The starting design is a helical minibinder of 94 residues that lays its first two helices against a GatB/YqeY domain-containing protein from the unclassified Parcubacteria group.

Target sequence: MSLKQKIQEDLNSALKARENLKRVVLSSLLSAIHNKEIEKRTIQKLQEAAELTDEEIIKVIQTEIKKRKQAIELYEKGNRPELAKKEKEEMDILLKYILI

Starting binder sequence: SEEEKDEKIRSDVQDLIVALAFYIVKNGKKVAKLKKLARELLEALPEGGSRKEFKKKLTKILNELKKISKKNPNDKTAKKMIKQTEKILKEIDQ

Modelled complex:
Amino acid sequence: MSLKQKIQEDLNSALKARENLKRVVLSSLLSAIHNKEIEKRTIQKLQEAAELTDEEIIKVIQTEIKKRKQAIELYEKGNRPELAKKEKEEMDILLKYILI
Amino acid sequence: SEEEKDEKIRSDVQDLIVALAFYIVKNGKKVAKLKKLARELLEALPEGGSRKEFKKKLTKILNELKKISKKNPNDKTAKKMIKQTEKILKEIDQ
């Protein structure tokens, strides 16, 4: 099973289980993957389906983690620990998919 | 503060896990034991992970990375992750 398939399955499960934060994070991750697949087809002028490999999906996850690390730094500097905590929780969800 | 130190250790462990993930995906089944150890480290990250738990798991990863580096001395990525792991272990012991 590919990493993309696992993320999709877990999104479906989070929806059924009403795990709202996980649902939002995984939905956003799948959107980011989709956008990169569109970019890949366009830049490489591929004539066939341009789904991301697992390595490429790990790169998307890394980018999403870096965004949250940067946001955490800004929120802590701005004395907004509640927002930093939310970003940490989202980052923890993303990390679970990097080693599947 | 001790809380700031714990957050730095957690952040550095996260960075190591990302590096391990790239290495593991490129090397596949050749590094299956490293993958298992990396998953165990990842499972220790949820709120409540202790420095003692991190130290135990990081030591296992360090030993496995050293074995890999010994078998492939030209593997610069493995050597970089060895240094990265050793740095975290020093942070925990301080």

All structures and outcomes here are computed, with each verdict drawn from a predicted complex and none from an experiment.

On the binder's first helix, Val18, Ala21, Phe22 and Val25 cover a target surface that includes Ile58, Gln62 and Ile98, while Glu7, Asp15 and Lys26 form salt bridges with target Lys88, Lys69 and Glu55, respectively. From the second helix, Ala38, Arg39 and Leu42 gather around target Leu99. Each step makes substitutions in the parent sequence, meaning the best binder so far.

The first step combines I17M and V25Y. Ile17 rests on target Leu99, and Val25 on target Glu55 and Ile58. The variant is a poorer predicted binder and is set aside. Tyr25 adds a hydrogen bond to the Glu55 backbone, but binder Lys26 loses its salt bridge and Met17 only grazes the target. The larger ring may disturb its neighbours.

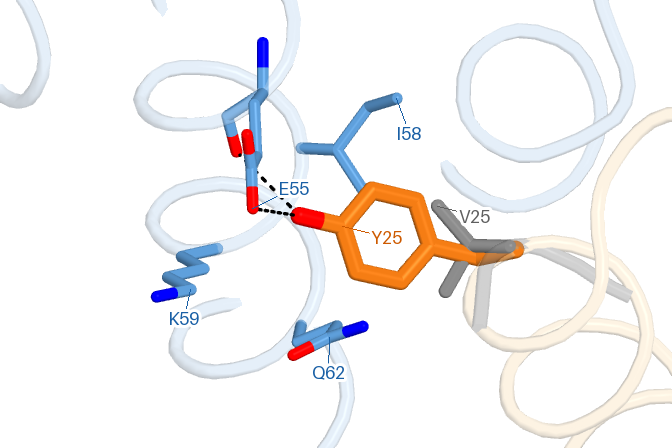
V25Y near Glu55 and Ile58, with the old binder overlaid on the new pose, the old side chain gray, the new one orange and target residues blue. Here and below, any dashes link polar atoms that lie close in one sampled model; the description keeps to bonds found in a majority of the models.

Next come I24T and L42P. Ile24 just reaches target Leu99, whereas Leu42 lies against target Leu95, Lys96 and Leu99. The modelled interface deteriorates sharply, and the parent sequence stands. Thr24 keeps the faint contact, but Pro42 has no lasting partner. Proline probably both removes packing surface and strains the helix, since it cannot donate a backbone hydrogen bond.

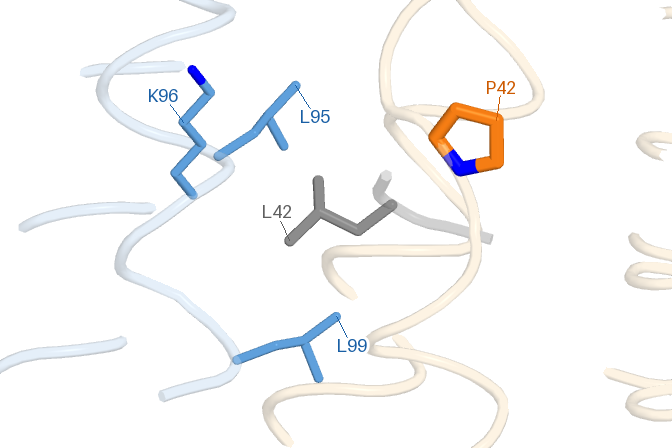
L42P beside target Leu95, Lys96 and Leu99.

S11D and P46I replace a serine that hydrogen-bonds to target Lys69 and a proline with no stable target contact. The pair is expected to help, and both enter the parent sequence. Asp11 only brushes Lys69 and binder Glu7 loses its salt bridge, but Ile46 now lies against target Asp92 and Lys96. Added packing and a more regular second helix plausibly outweigh the lost polar contacts.

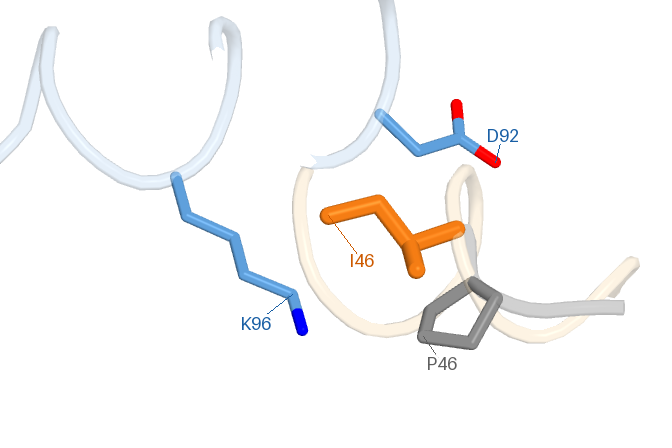
P46I with target Asp92 and Lys96.

F22N and A38M follow, at a phenylalanine spread over target Glu55, Ile58, Lys59 and Gln62 and an alanine touching target Leu99. By the model, this variant is far less likely to bind, and it is dropped. Met38 still meets Leu99, but Asn22 offers only a hydrogen bond to Gln62, and the binder shifts. Losing the broad nonpolar contact may free the first helix to slide.

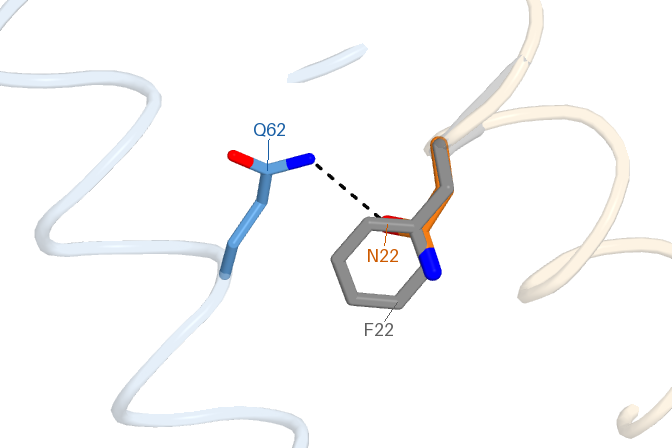
F22N and target Gln62, with the old binder overlaid on the new pose.

The next step makes L42R and L45A, where Leu42 contacts target Leu95 and Leu99 and Leu45 skims Leu95. The prediction is essentially unchanged, so the parent sequence stays. Arg42 keeps the packing and hydrogen-bonds to the target backbone at Lys96 and Leu99, while binder Lys35 and Arg39 lose their bonds to the target backbone and Ala45 is out of contact. Arginine's long aliphatic stem seems able to stand in for leucine.

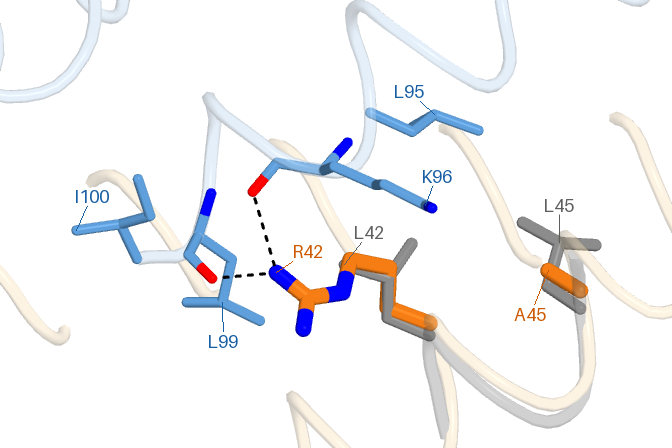
L42R and L45A near target Leu95, Lys96, Leu99 and Ile100.

K35R and A38S alter a lysine bonded to the backbone of target Ile100 and the alanine beside target Leu99. The modelled interface holds level, and neither is adopted. Both new residues repeat the old contacts, as is reasonable when one cationic donor replaces another and a small side chain stays small.

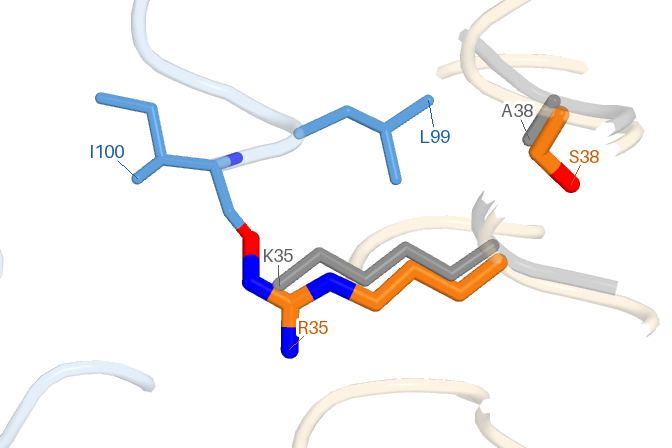
K35R and A38S beside target Leu99 and Ile100.

D11S reverses the earlier substitution at the edge of target Lys69, while F22K replaces the ring covering target Glu55, Ile58, Lys59 and Gln62. Together they are expected to hurt and are not kept. Ser11 regains its hydrogen bonding to Lys69, but Lys22 makes only a hydrogen bond to Gln62. As with asparagine, a polar contact appears to be a poor exchange for packing here.

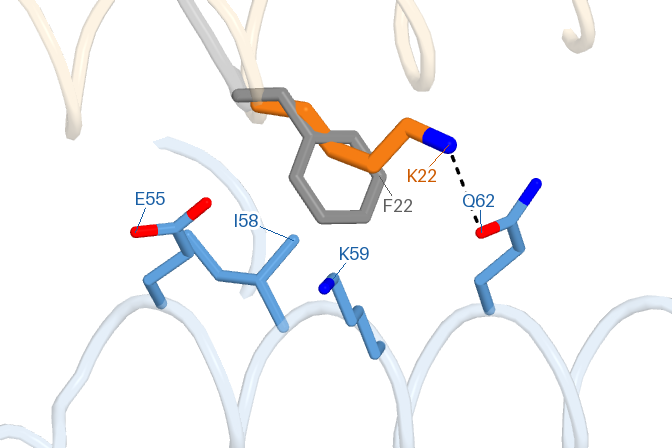
F22K among target Glu55, Ile58, Lys59 and Gln62.

D15V and F22L replace the aspartate paired with target Lys69 and that same phenylalanine. The result is a better predicted binder and becomes the parent sequence. Val15 scarcely reaches Lys69, and Leu22 keeps its hold on target Ile58 and Lys59. Leucine apparently preserves the packing that matters, but the contacts, which mostly shrink, do not explain the gain.

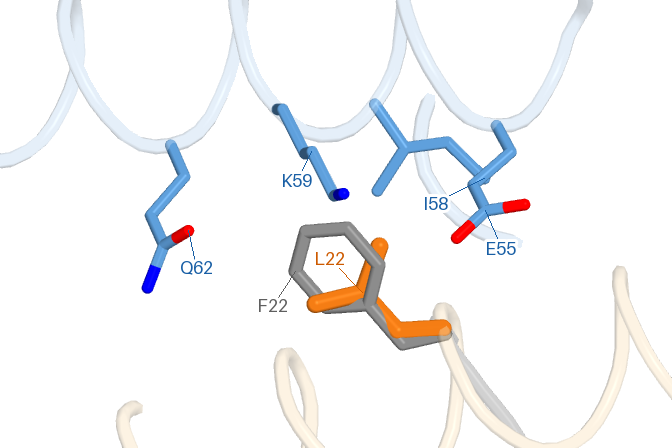
F22L among target Glu55, Ile58, Lys59 and Gln62.

V18Y and L45Y place tyrosines where Val18 meets target Gln62 and Leu45 lightly touches target Leu95. The modelled interface deteriorates, and both are discarded. Tyr18 reaches target Ile58 as well as Gln62, and Tyr45 settles on Leu95. These added contacts leave the decline unexplained, although the rings may be awkward to accommodate.

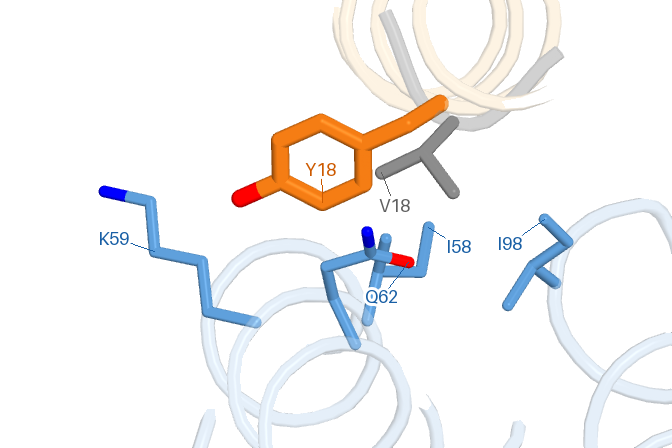
V18Y with target Ile58, Lys59, Gln62 and Ile98.

V15E and M81L change the valine near target Lys69 and a methionine on the binder's fourth helix that has no regular target partner. Predicted binding is much the same, leaving the parent sequence in place. Glu15 restores a salt bridge to Lys69, while Leu81 stays out of the interface. That bridge seems to be worth little, perhaps because water competes for both charges.

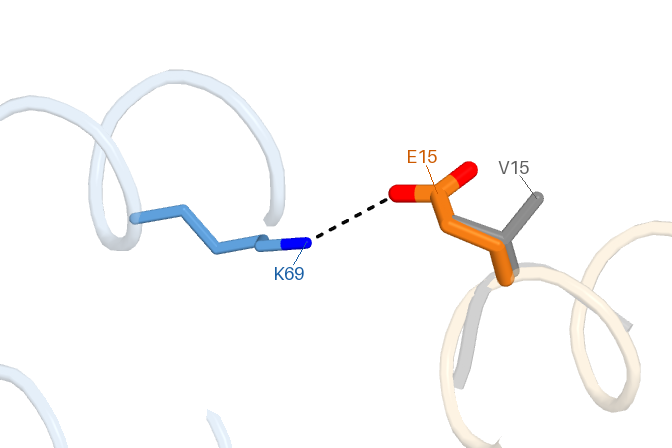
V15E beside target Lys69.

V25R and A38F act on the valine lying against target Asp54, Glu55 and Ile58 and the alanine against target Leu99. The model rates the variant far less likely to bind, and it is rejected. It cannot be placed reliably, so no new contacts can be assigned. Either large side chain might overfill a close-fitting site, despite the acidic partners available to arginine.

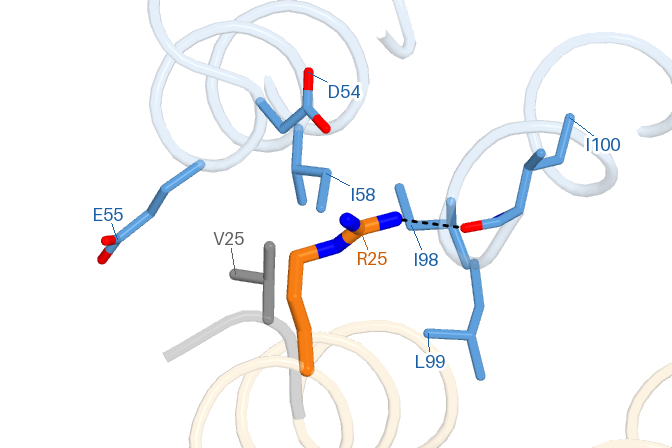
V25R near target Asp54, Glu55 and Ile58.

V18Y returns, now with E47A. Val18 touches target Gln62, and Glu47 has no persistent target contact. This time the prediction hardly moves, and the parent sequence is retained. The binder shifts, bringing Tyr18 onto target Ile65, Lys69 and Met91 and lifting binder Leu22 off its partners; Ala47 remains unengaged. The new contacts may offset those lost, but tyrosine has brought no advantage in either pairing.

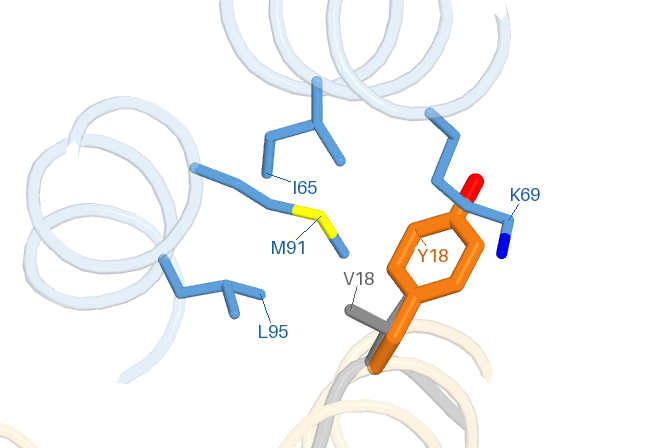
V18Y with target Ile65, Lys69, Met91 and Leu95, the old binder overlaid on the new pose.

A38V and R39E change residues that both touch target Leu99, with Arg39 also hydrogen-bonding to the target backbone at Leu99 and Ile100. This pair is expected to hurt and is left behind. Both new side chains still contact Leu99, but the hydrogen bonds vanish. Glutamate cannot donate to backbone carbonyls, a likely cause, though valine's extra bulk may contribute.

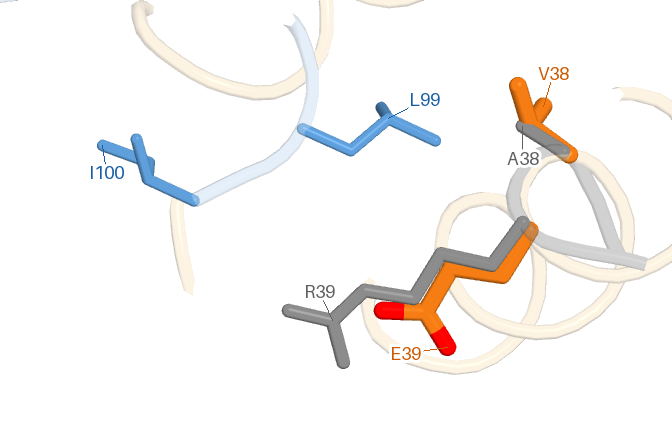
R39E and A38V beside target Leu99 and Ile100.

I17L and V18I replace an isoleucine at the fringe of target Ile98 and Leu99 and the valine on target Gln62. The modelled interface improves, and both pass into the parent sequence. Leu17 remains marginal, whereas Ile18 spans Gln62 and Ile98, and binder Ala21 gains contact with target Ile58. The extra carbon at position 18 probably fills a small gap, although the two substitutions are not tested separately.

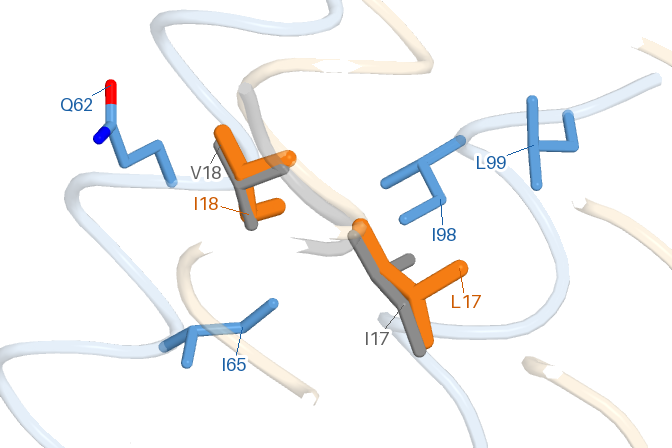
V18I and I17L with target Gln62, Ile65, Ile98 and Leu99.

In K26A and I46L, the outgoing lysine forms a salt bridge with target Glu55 and the isoleucine rests on target Asp92 and Lys96. The variant is a comparable predicted binder and is not taken forward. Ala26 loses touch with the target, while Leu46 keeps the old partners and adds target Leu95. Either the bridge matters little or the added packing compensates.

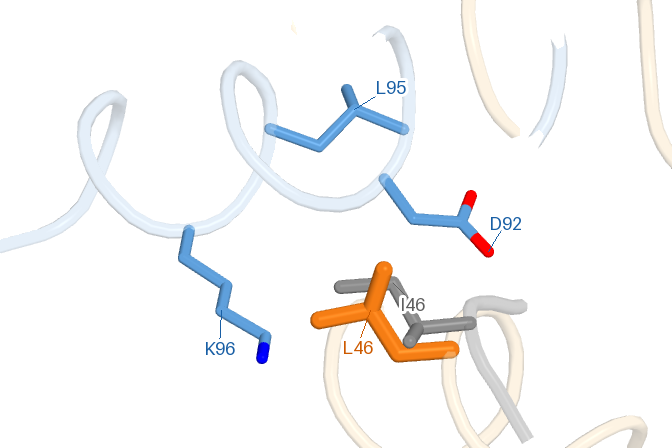
I46L against target Asp92, Leu95 and Lys96.

Q14M and I46V replace a glutamine that hydrogen-bonds to target Lys69 and touches target Leu95, along with the isoleucine on target Asp92 and Lys96. No clear change is predicted, and the parent sequence stands. Met14 lies among target Ile65, Lys69, Met91 and Leu95, while Val46 retains only Asp92. Wider nonpolar contact may balance the lost hydrogen bond and valine's shorter reach.

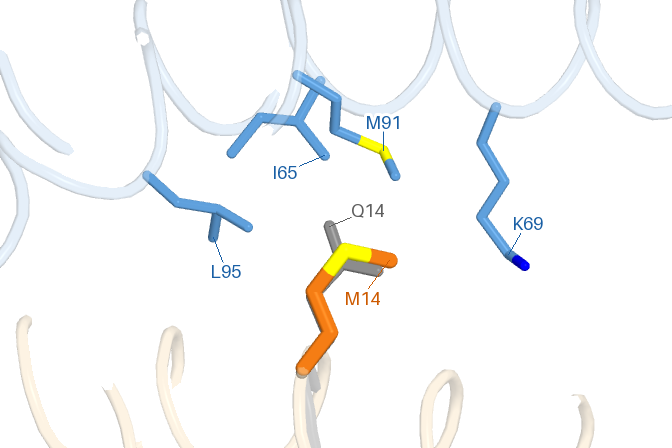
Q14M among target Ile65, Lys69, Met91 and Leu95.

I18V and L22G alter the isoleucine spanning target Gln62 and Ile98 and the leucine on target Ile58 and Lys59. A much poorer predicted binder results, and it is set aside. The binder moves, with Val18 now on target Ile65 and Leu95 and Gly22 hardly reaching Gln62. Because valine served at position 18 earlier, suspicion falls on glycine, which has no side chain to bury and tends to loosen helices.

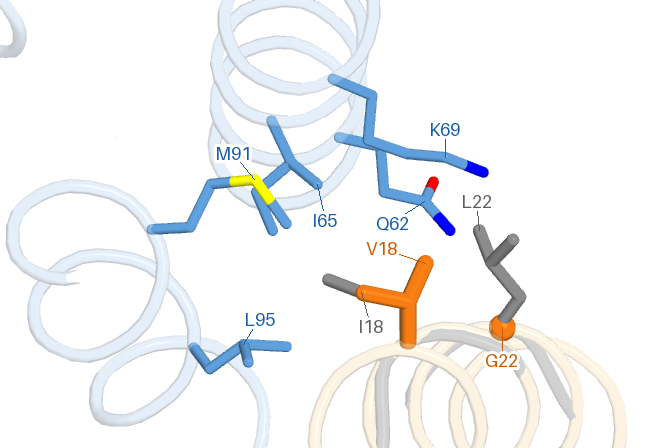
I18V and L22G near target Gln62, Ile65 and Leu95, with the old binder overlaid on the new pose.

I18K and I46L exchange two isoleucines, the first on target Gln62 and Ile98, the second on target Asp92 and Lys96. The pair is expected to hurt severely and is not adopted. No dependable arrangement of the complex emerges. Since I46L was tolerated in another pairing, the likelier cause is the lysine's charge in a site that favors nonpolar packing.

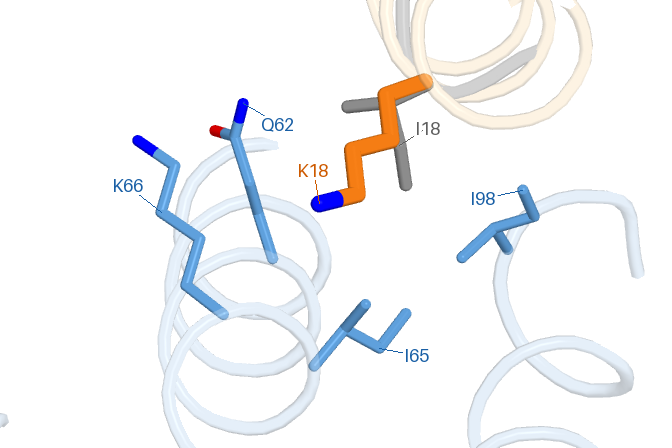
I18K near target Gln62, Ile65, Lys66 and Ile98, with the variant overlaid on the earlier design's pose.

The best design overall carries S11D, D15V, I17L, V18I, F22L and P46I. By the model it is far more likely to bind than the starting design, and its interface is predicted with confidence.

Final binder sequence: SEEEKDEKIRDDVQVLLIALALYIVKNGKKVAKLKKLARELLEALIEGGSRKEFKKKLTKILNELKKISKKNPNDKTAKKMIKQTEKILKEIDQ

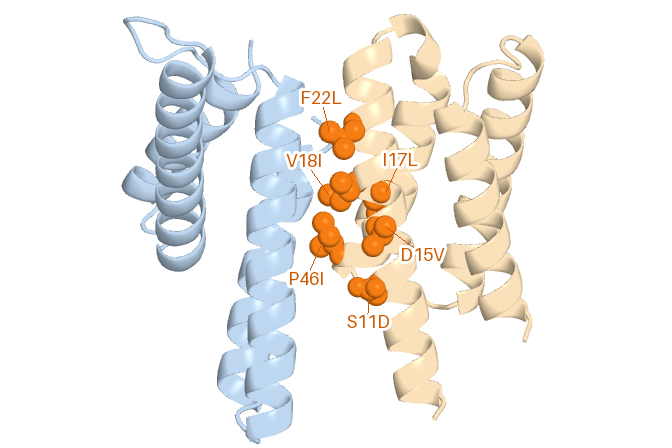
The whole final complex, with the target pale blue, the binder pale orange and side chains that differ from the start shown as orange spheres.

The predictions favor a binder that covers target Ile58, Leu95, Ile98 and Leu99 with moderately sized nonpolar side chains, although paired substitutions make each preference an inference. On the binder's first helix, that means isoleucine at 18, leucine at 22 and compact residues such as Ala21 and Val25. On the second, it means a small residue at 38, leucine or another long aliphatic stem at 42, and an aliphatic residue at 46, with cationic donors at 35 and 39 facing the backbone at the target's C-terminal end.

The periphery is more forgiving. Binder Asp11 and Gln14 engage target Lys69, and Lys26 pairs with target Glu55, yet methionine is tolerated at 14 and salt bridges from 15 and 26 appear optional. The features the predictions disfavor lie in the closely packed part of the binder: a polar residue or glycine at 22, lysine at 18, bulky groups at 25 or 38, an acid at 39, and proline in the contacting stretch of the second helix.